# Side-chain swaps in a nanobody modelled against a Bacillus phage head-tail adapter

The target was a head-tail adapter protein from a Bacillus phage, possibly a single domain of it. The site lay mainly on its β-strands and extended into an adjoining loop.

Target sequence: MRYDEKVEYLAIEYVTNEMNDKIPIEKPIGVFDSLLTPFSLQETQVYGASYTKTNVKVLCRDPQSFNARILKVENQKYEILEKRDYKKVFLFICKKVVGKNVNSN

Starting nanobody (VHH), 123 residues: QVQLQESGGGLVQAGGSLRLSCTASGRPLSDYAMGWFRQAPGKEREFVATVSWYGFTTDYADSVKGRFTISRDNAKNTVYLQMNSLKPEDTAVYYCAAAPNYRGRRPDGYDYWGQGTQVTVSS

Modelled complex:
């Protein structure tokens, strides 16, 4: 399989603002070669059609990616919902995010 | 490892509101996706609401959608369930649950559970 997609991986860190509140920020980890694949029919039946319509599976071989909570692909932000460590490859199940930041509800 | 404690339950009249809280200790709440479940006497535990690690994704049971709102404040290590327009059918013990990944609606996907808080809605 070819890992041709350039994906930006971001962690979430808490920082203290001027009012001593702890707020979350999105902090880039790096851009790594990745493989995006759709969900199978079997997975769609397990997770539901609504879940799989906005979600993608992403594979990455760089272990730094496993610290991520957020992905960006071609300016589209995705929240990581599930991470799996298969040792030589890391799997992320991701949901499309529209118009939200870590400070938004 | 993570310990969860629910609070905010009680007796309320139909049409009223309650806000449940679930506070985590032992581990940061930001390590977990969170859910609310409930169990009425003689019934199976049922899904109420779930929220991803940082709140971007939420889901609700059809029976509570539009009336209940799940939210979380990771800085306070707390997840909330705002319950509005309460009905007698909402009477149950409410449980907070945590999983290391987003698990959605299935209770068997959650690894850690609180002890529950009783919500009673009178007609």

All structures and effects described here were predicted by computation, with each outcome assessed at the modelled interface rather than measured. Numbering is sequential along each chain and follows no antibody scheme. Residues belong to the nanobody unless marked as the target's. Each mutant was made from, and compared with, the working design, initially the starting nanobody.

## The CDR2 aromatics and flanking loops

The first mutant was D31->N/F56->R/N101->I. D31 had grazed target R69, F56 had rested against target I70, E79, V97 and K100 to V102, and N101 had touched target E82 and hydrogen-bonded to the backbone of target K83. The modelled interaction became far weaker. No reliable pose emerged, so new contacts could not be assigned. Arginine may have suited the partly hydrophobic surroundings of F56 poorly, and isoleucine could not supply N101's side-chain hydrogen bond.

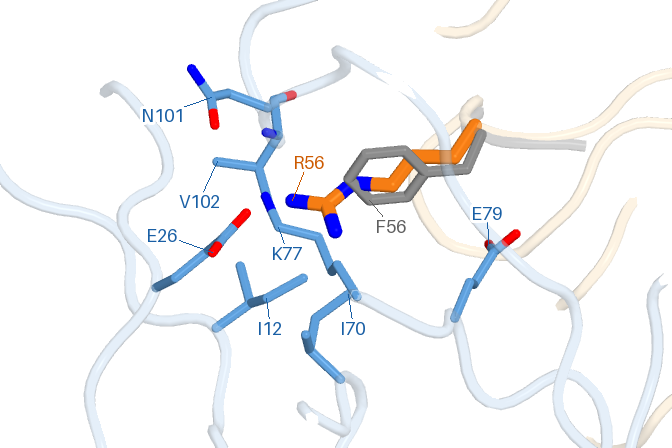
F56->R laid onto the earlier design's pose near target I70, K77, E79 and V102, with the old side chain gray, the new one orange and target residues blue. Throughout, dashed lines are the polar contacts of just the one model drawn; the text counts only contacts that most of the models share.

In W53->P/P107->T, the tryptophan had lain against target R69, I80, L81 and K83, while the CDR3 proline had made no lasting contact. This pair greatly weakened the modelled interaction and left the pose uncertain. Proline at 53 removed a broad ring and a backbone NH, which probably disturbed both packing and loop shape.

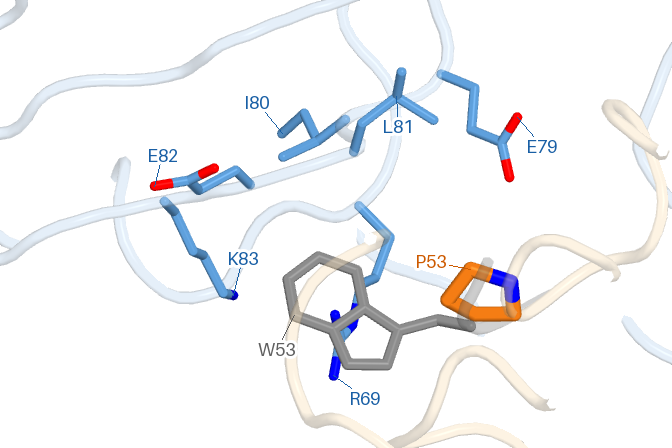
W53->P with target R69, I80, L81 and K83.

F56->V/Y102->R/R103->K altered F56 beside target I70 and V97, Y102, which had contacted target L81 and shared a backbone hydrogen bond with it, and R103, which had brushed target E82. The modelled interaction was much weaker, with no dependable placement. The loss of both aromatic rings seemed a likelier cause than the conservative lysine swap.

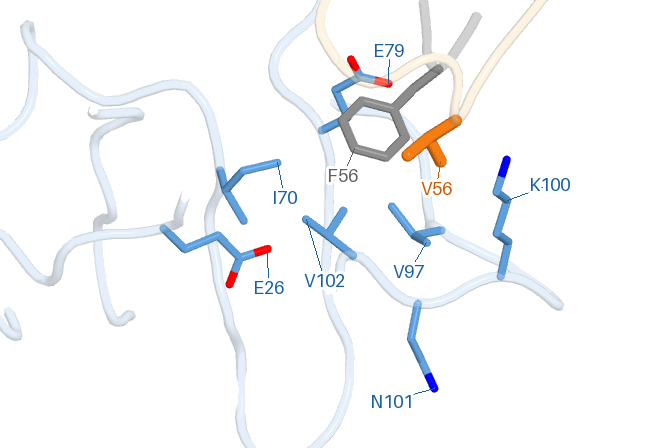
F56->V with target I70, E79, V97 and V102.

S30->I/Y54->W enlarged a serine that had just reached target R69 and a tyrosine lying against target I12, Y14 and R69. A steep drop in the modelled interaction followed. The complex could not be placed with confidence, and crowding near target R69 by either side chain was one possible reason.

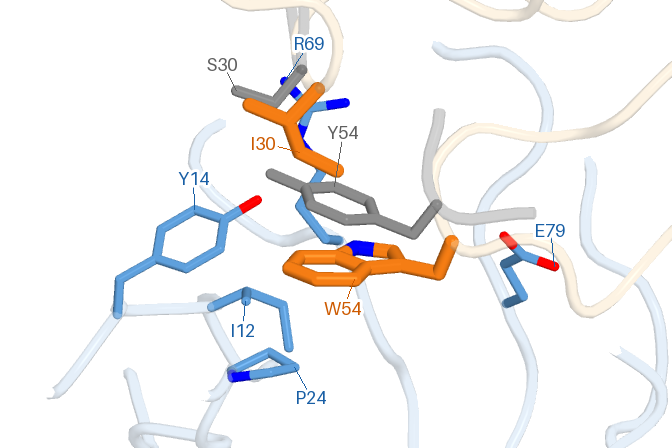
Y54->W/S30->I with target I12, Y14 and R69.

F56->Y/N101->D/Y102->L changed the ring beside target I70 and V97 and the CDR3 pair that had met target L81, E82 and K83. The modelled interaction weakened sharply, and no clear pose was found. Aspartate could have been repelled by target E82, although the other swaps may also have contributed.

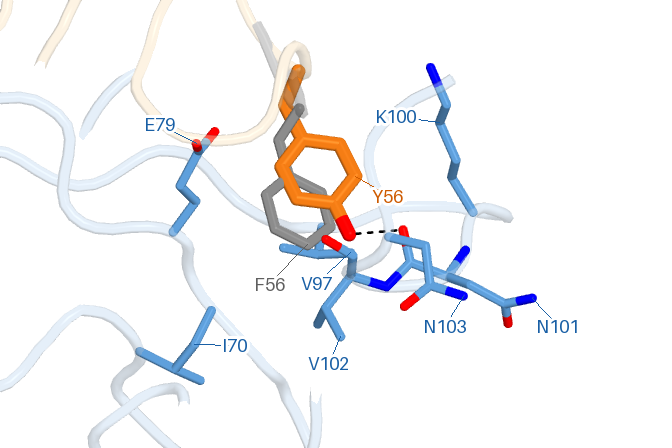
F56->Y with target I70, E79, V97 and V102.

S30->Y/T57->K/R103->Y combined swaps at the rim, near target R69 and E82, with one at T57, which had hydrogen-bonded to target E79 and touched target K95. The modelled interaction was again far weaker and the pose unresolved. Lysine at 57 would have brought a positive charge beside target K95, and the tyrosines added considerable bulk.

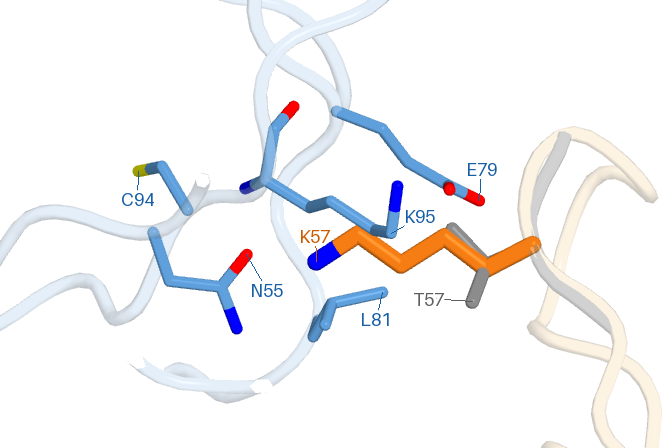
T57->K laid onto the earlier design's pose, with target E79, L81 and K95.

W53->G/F56->L/Y102->W replaced the rings that had covered target R69 to K83 on one side of CDR2, target I70 and V97 on the other, and target L81 from CDR3. Much of the modelled interaction was lost, along with any credible pose. Glycine in particular would have left the tryptophan's space empty.

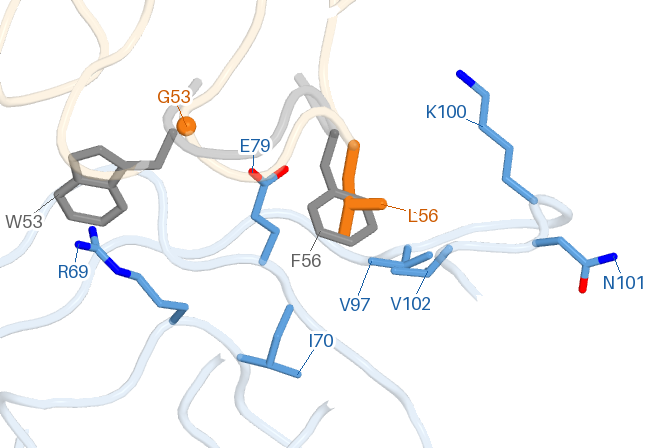
F56->L/W53->G with target R69, I70, E79 and V97.

F56->Y/N101->T added a hydroxyl to the ring beside target I70 and V97 and shortened the side chain bonded to the backbone of target K83. The modelled interaction became much weaker, with no settled pose. The hydroxyl may have been hard to accommodate, or threonine may have fallen short of that backbone.

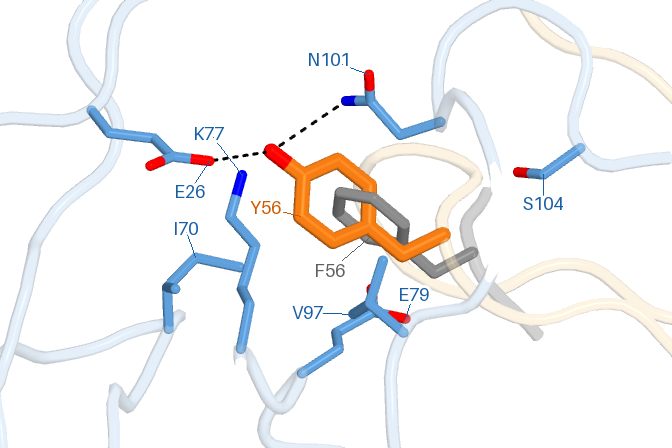
F56->Y with target I70, K77, E79 and V97.

F56->A/N101->D/Y102->R removed the ring next to target V97 and put charges on the CDR3 positions facing target L81 to K83. The result was a far weaker modelled interaction and an indeterminate pose. Lost hydrophobic surface and an acid near target E82 were both plausible causes.

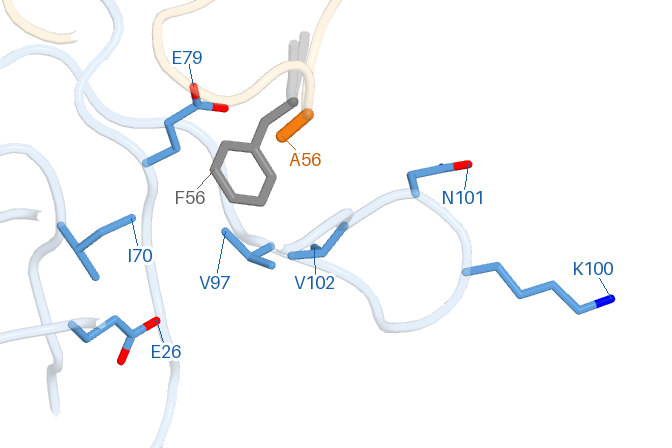
F56->A with target I70, E79, V97 and V102.

## The CDR2 turn and target R69

Y54->F/P107->T removed the hydroxyl from the ring lying against target I12, Y14 and R69 and replaced the proline that had no steady partner. The modelled interaction grew stronger, and this mutant became the working design. F54 kept the tyrosine's neighbours, T107 made no lasting contact, and T57 now also touched target L81. The hydroxyl thus appeared dispensable, but the contacts did not clearly explain the gain or show which swap produced it.

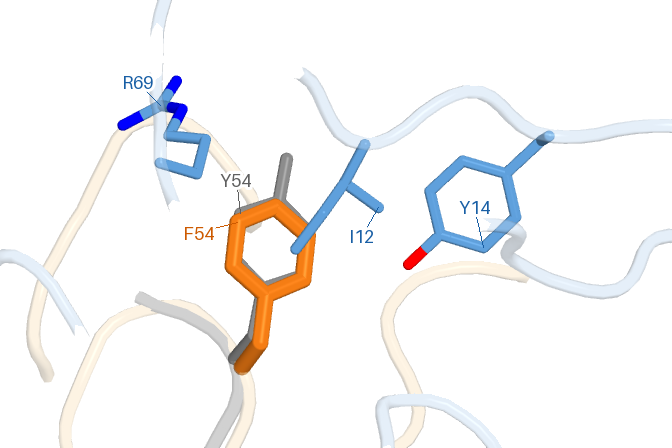
Y54->F with target I12, Y14 and R69.

S52->N/W53->Y/Y102->W changed the serine hydrogen-bonded to target E79 and the two rings that had touched target L81. Against the new working design, the modelled interaction was far weaker, and no trustworthy pose remained. Aromatic character at 53 and 102 was not enough here, perhaps because ring shape mattered or because asparagine crowded target E79.

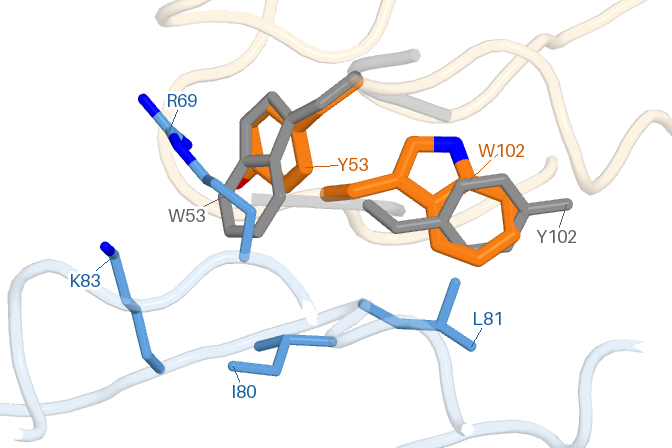
W53->Y/Y102->W laid onto the earlier design's pose, with target R69, I80, L81 and K83.

D31->Q/F54->A/F56->K replaced D31, which in the working design formed a salt bridge with target R69, and the rings beside target I12 and V97. The modelled interaction fell markedly and the pose became uncertain. Giving up a charge pair and both rings together probably cost too much.

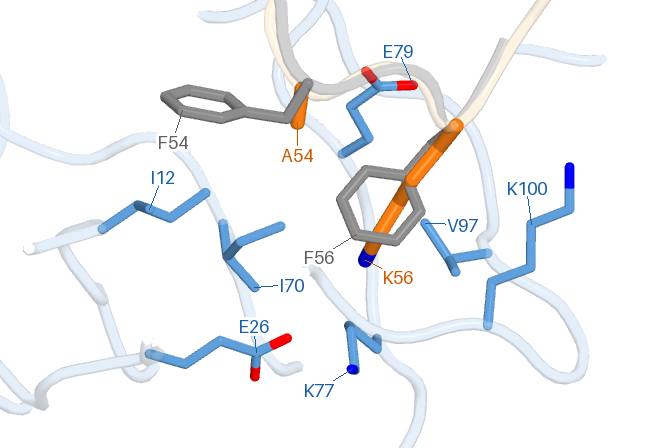
F56->K/F54->A laid onto the earlier design's pose, with target I12, I70, E79 and V97.

D31->R/F56->I/R106->I reversed the charge paired with target R69, replaced the ring beside target V97, and removed an arginine that had skimmed target Y47 and E82. This gave a much weaker modelled interaction without a well-defined pose. Arginine at 31 may have repelled target R69, and branched isoleucine may have been a poor substitute for a flat ring.

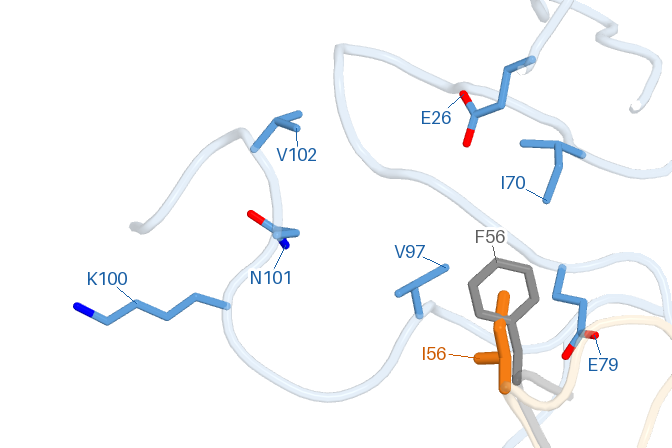
F56->I with target I70, E79, V97 and V102.

S30->D/W53->R/F54->Y changed residues that had all bordered target R69, with W53 also reaching target I80, L81 and K83. The modelled interaction was greatly weakened, and the nanobody could not be positioned reliably. Tyrosine at 54 had been compatible with the starting pose, so suspicion fell more on arginine at 53, between target R69 and K83.

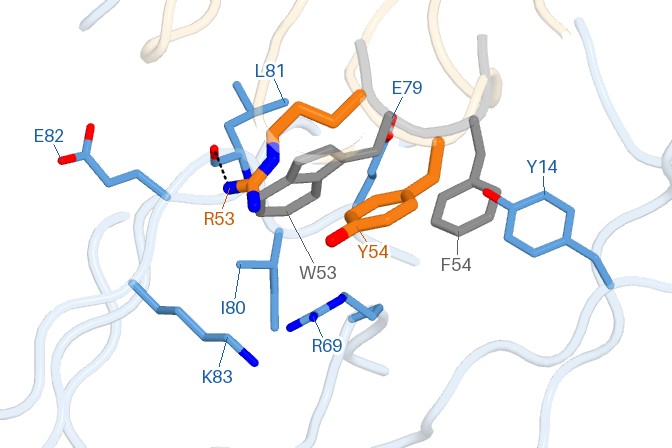
F54->Y/W53->R with target Y14, R69, I80 and K83.

G55->P/F56->L/Y102->G altered a glycine with no lasting target contact, the ring beside target V97, and the tyrosine against target L81. The modelled interaction weakened severely, leaving no convincing pose. Besides the loss of both rings, proline may have forced the CDR2 turn out of a shape that glycine allowed.

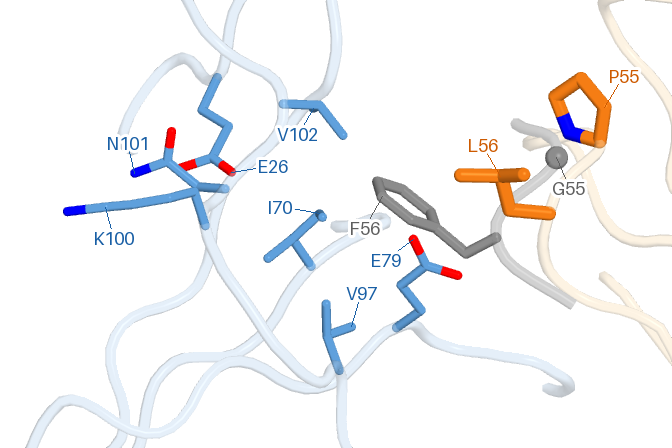
F56->L/G55->P with target I70, E79, V97 and V102.

## Contacts along target E79 to K83

F54->E/T57->I/N101->Q replaced the ring against target I12, Y14 and R69, the threonine that had bonded to target E79 and touched target L81 and K95, and the asparagine beside target E82 and K83. The modelled interaction strengthened, and all these swaps passed into the working design.

E54 formed a salt bridge with target R69 as D31 lost its own, and it still touched target I12. I57 lay against target L81, K95 and V97, while Q101 preserved the hydrogen bond to the backbone of target K83. The backbones of W53 and E54 now bonded to target E79, and that of S30 to target R69. F56 gained target K77 but lost target K100, and W53 left target L81. Charge pairing at 54 and hydrophobic packing at 57 were plausible contributors, though neither was tested alone.

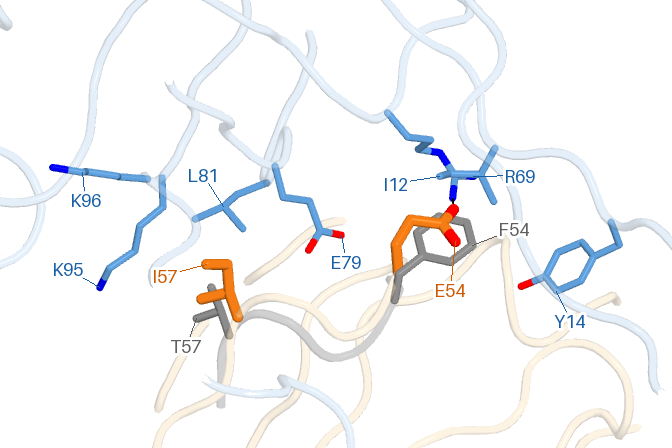
F54->E/T57->I with target I12, R69, E79, L81 and K95.

E54->L/Q101->Y replaced the glutamate paired with target R69 and the glutamine bonded to the backbone of target K83. The modelled interaction became far weaker. L54 touched target I12, I70 and E79 and kept its backbone bond, while Y101 reproduced the glutamine's contacts. D31 regained its salt bridge, but W53 lost target K83, F56 lost target K77, and framework A75 lost target Y14. Leucine offered neither the charge of glutamate nor the flat face of phenylalanine toward target R69, which may explain the decline, although the bulkier Y101 could share responsibility.

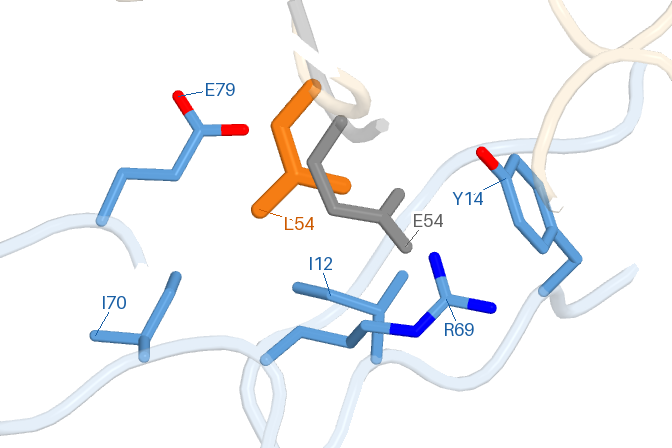
E54->L with target I12, R69, I70 and E79.

S52->L/I57->V/T58->Y changed the serine bonded to target E79, the isoleucine against target L81, K95 and V97, and a threonine without a steady partner. A large loss of modelled interaction resulted, and no firm pose was obtained. Leucine could not donate the serine's hydrogen bond and may have crowded target E79.

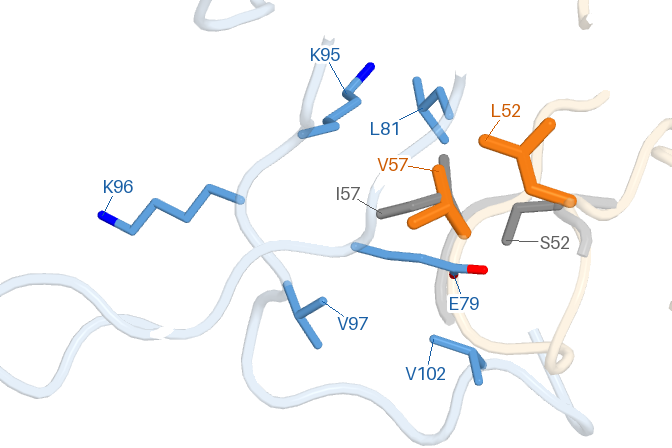
I57->V/S52->L laid onto the earlier design's pose, with target E79, L81, K95 and V97.

I57->A/T58->S/Y102->V trimmed the isoleucine against target L81, K95 and V97, its non-contacting neighbour, and the tyrosine on target L81. The modelled interaction was much weaker. A57 no longer reached target V97, S58 stayed clear of the target, and the valine at 102 retained both the backbone bond and contact with target L81. E54 stopped packing against target R69, F56 lost target K77, and A75 lost target Y14. The smaller side chains probably covered the hydrophobic surface less fully and let the nanobody shift.

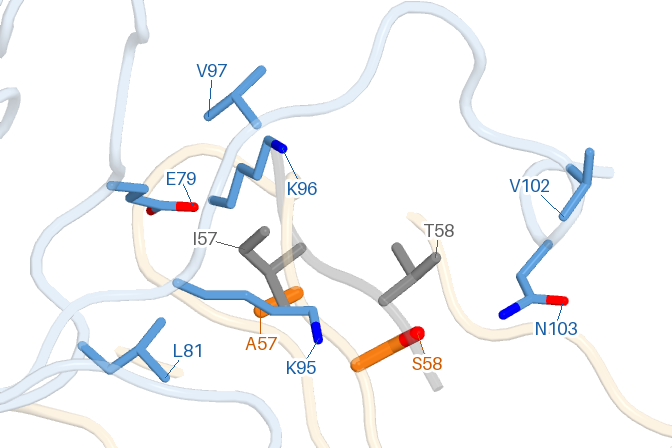
I57->A/T58->S with target E79, L81, K95 and V97.

## The interface as a whole

The best design carried Y54->E/T57->I/N101->Q/P107->T. Its modelled interaction was far stronger than that of the starting nanobody, and its interface was predicted with confidence.

Final nanobody sequence: QVQLQESGGGLVQAGGSLRLSCTASGRPLSDYAMGWFRQAPGKEREFVATVSWEGFITDYADSVKGRFTISRDNAKNTVYLQMNSLKPEDTAVYYCAAAPQYRGRRTDGYDYWGQGTQVTVSS

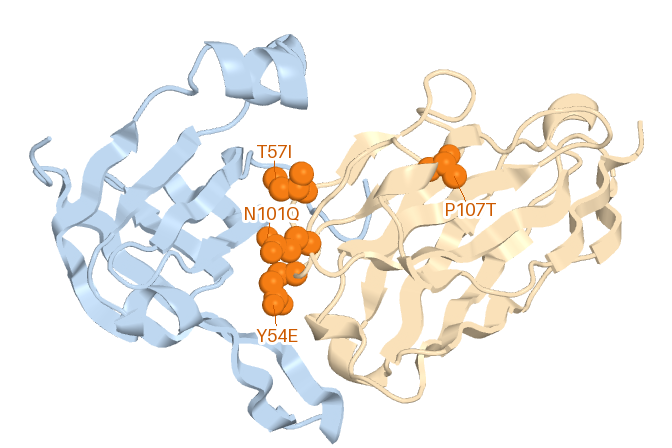
The whole final complex, with the target pale blue, the nanobody pale orange, and side chains that differ from the start as orange spheres.

The predictions favored an interface carried by CDR2 and centred on target E79, which accepted hydrogen bonds from the small hydroxyl side chain of S52 and engaged the backbones of W53, E54 and F56. Around it they favored tryptophan at 53 against target R69, I80 and K83, and phenylalanine at 56 against target I70, V97 and V102. Position 54 accepted phenylalanine, but the best design paired a glutamate there with target R69. Position 57 suited a hydrophobic side chain long enough to span target L81 and V97. In CDR3, the predictions favored an amide at 101 for the backbone of target K83 and tyrosine at 102 against target L81.

Because every mutant combined swaps, these preferences remained inferences. The predictions argued against replacing W53, F56 or Y102, even with other aromatics, and against enlarging S52 or shrinking I57. They also disfavored mutants that placed positive charge near target R69 or K95, or an acid near target E82.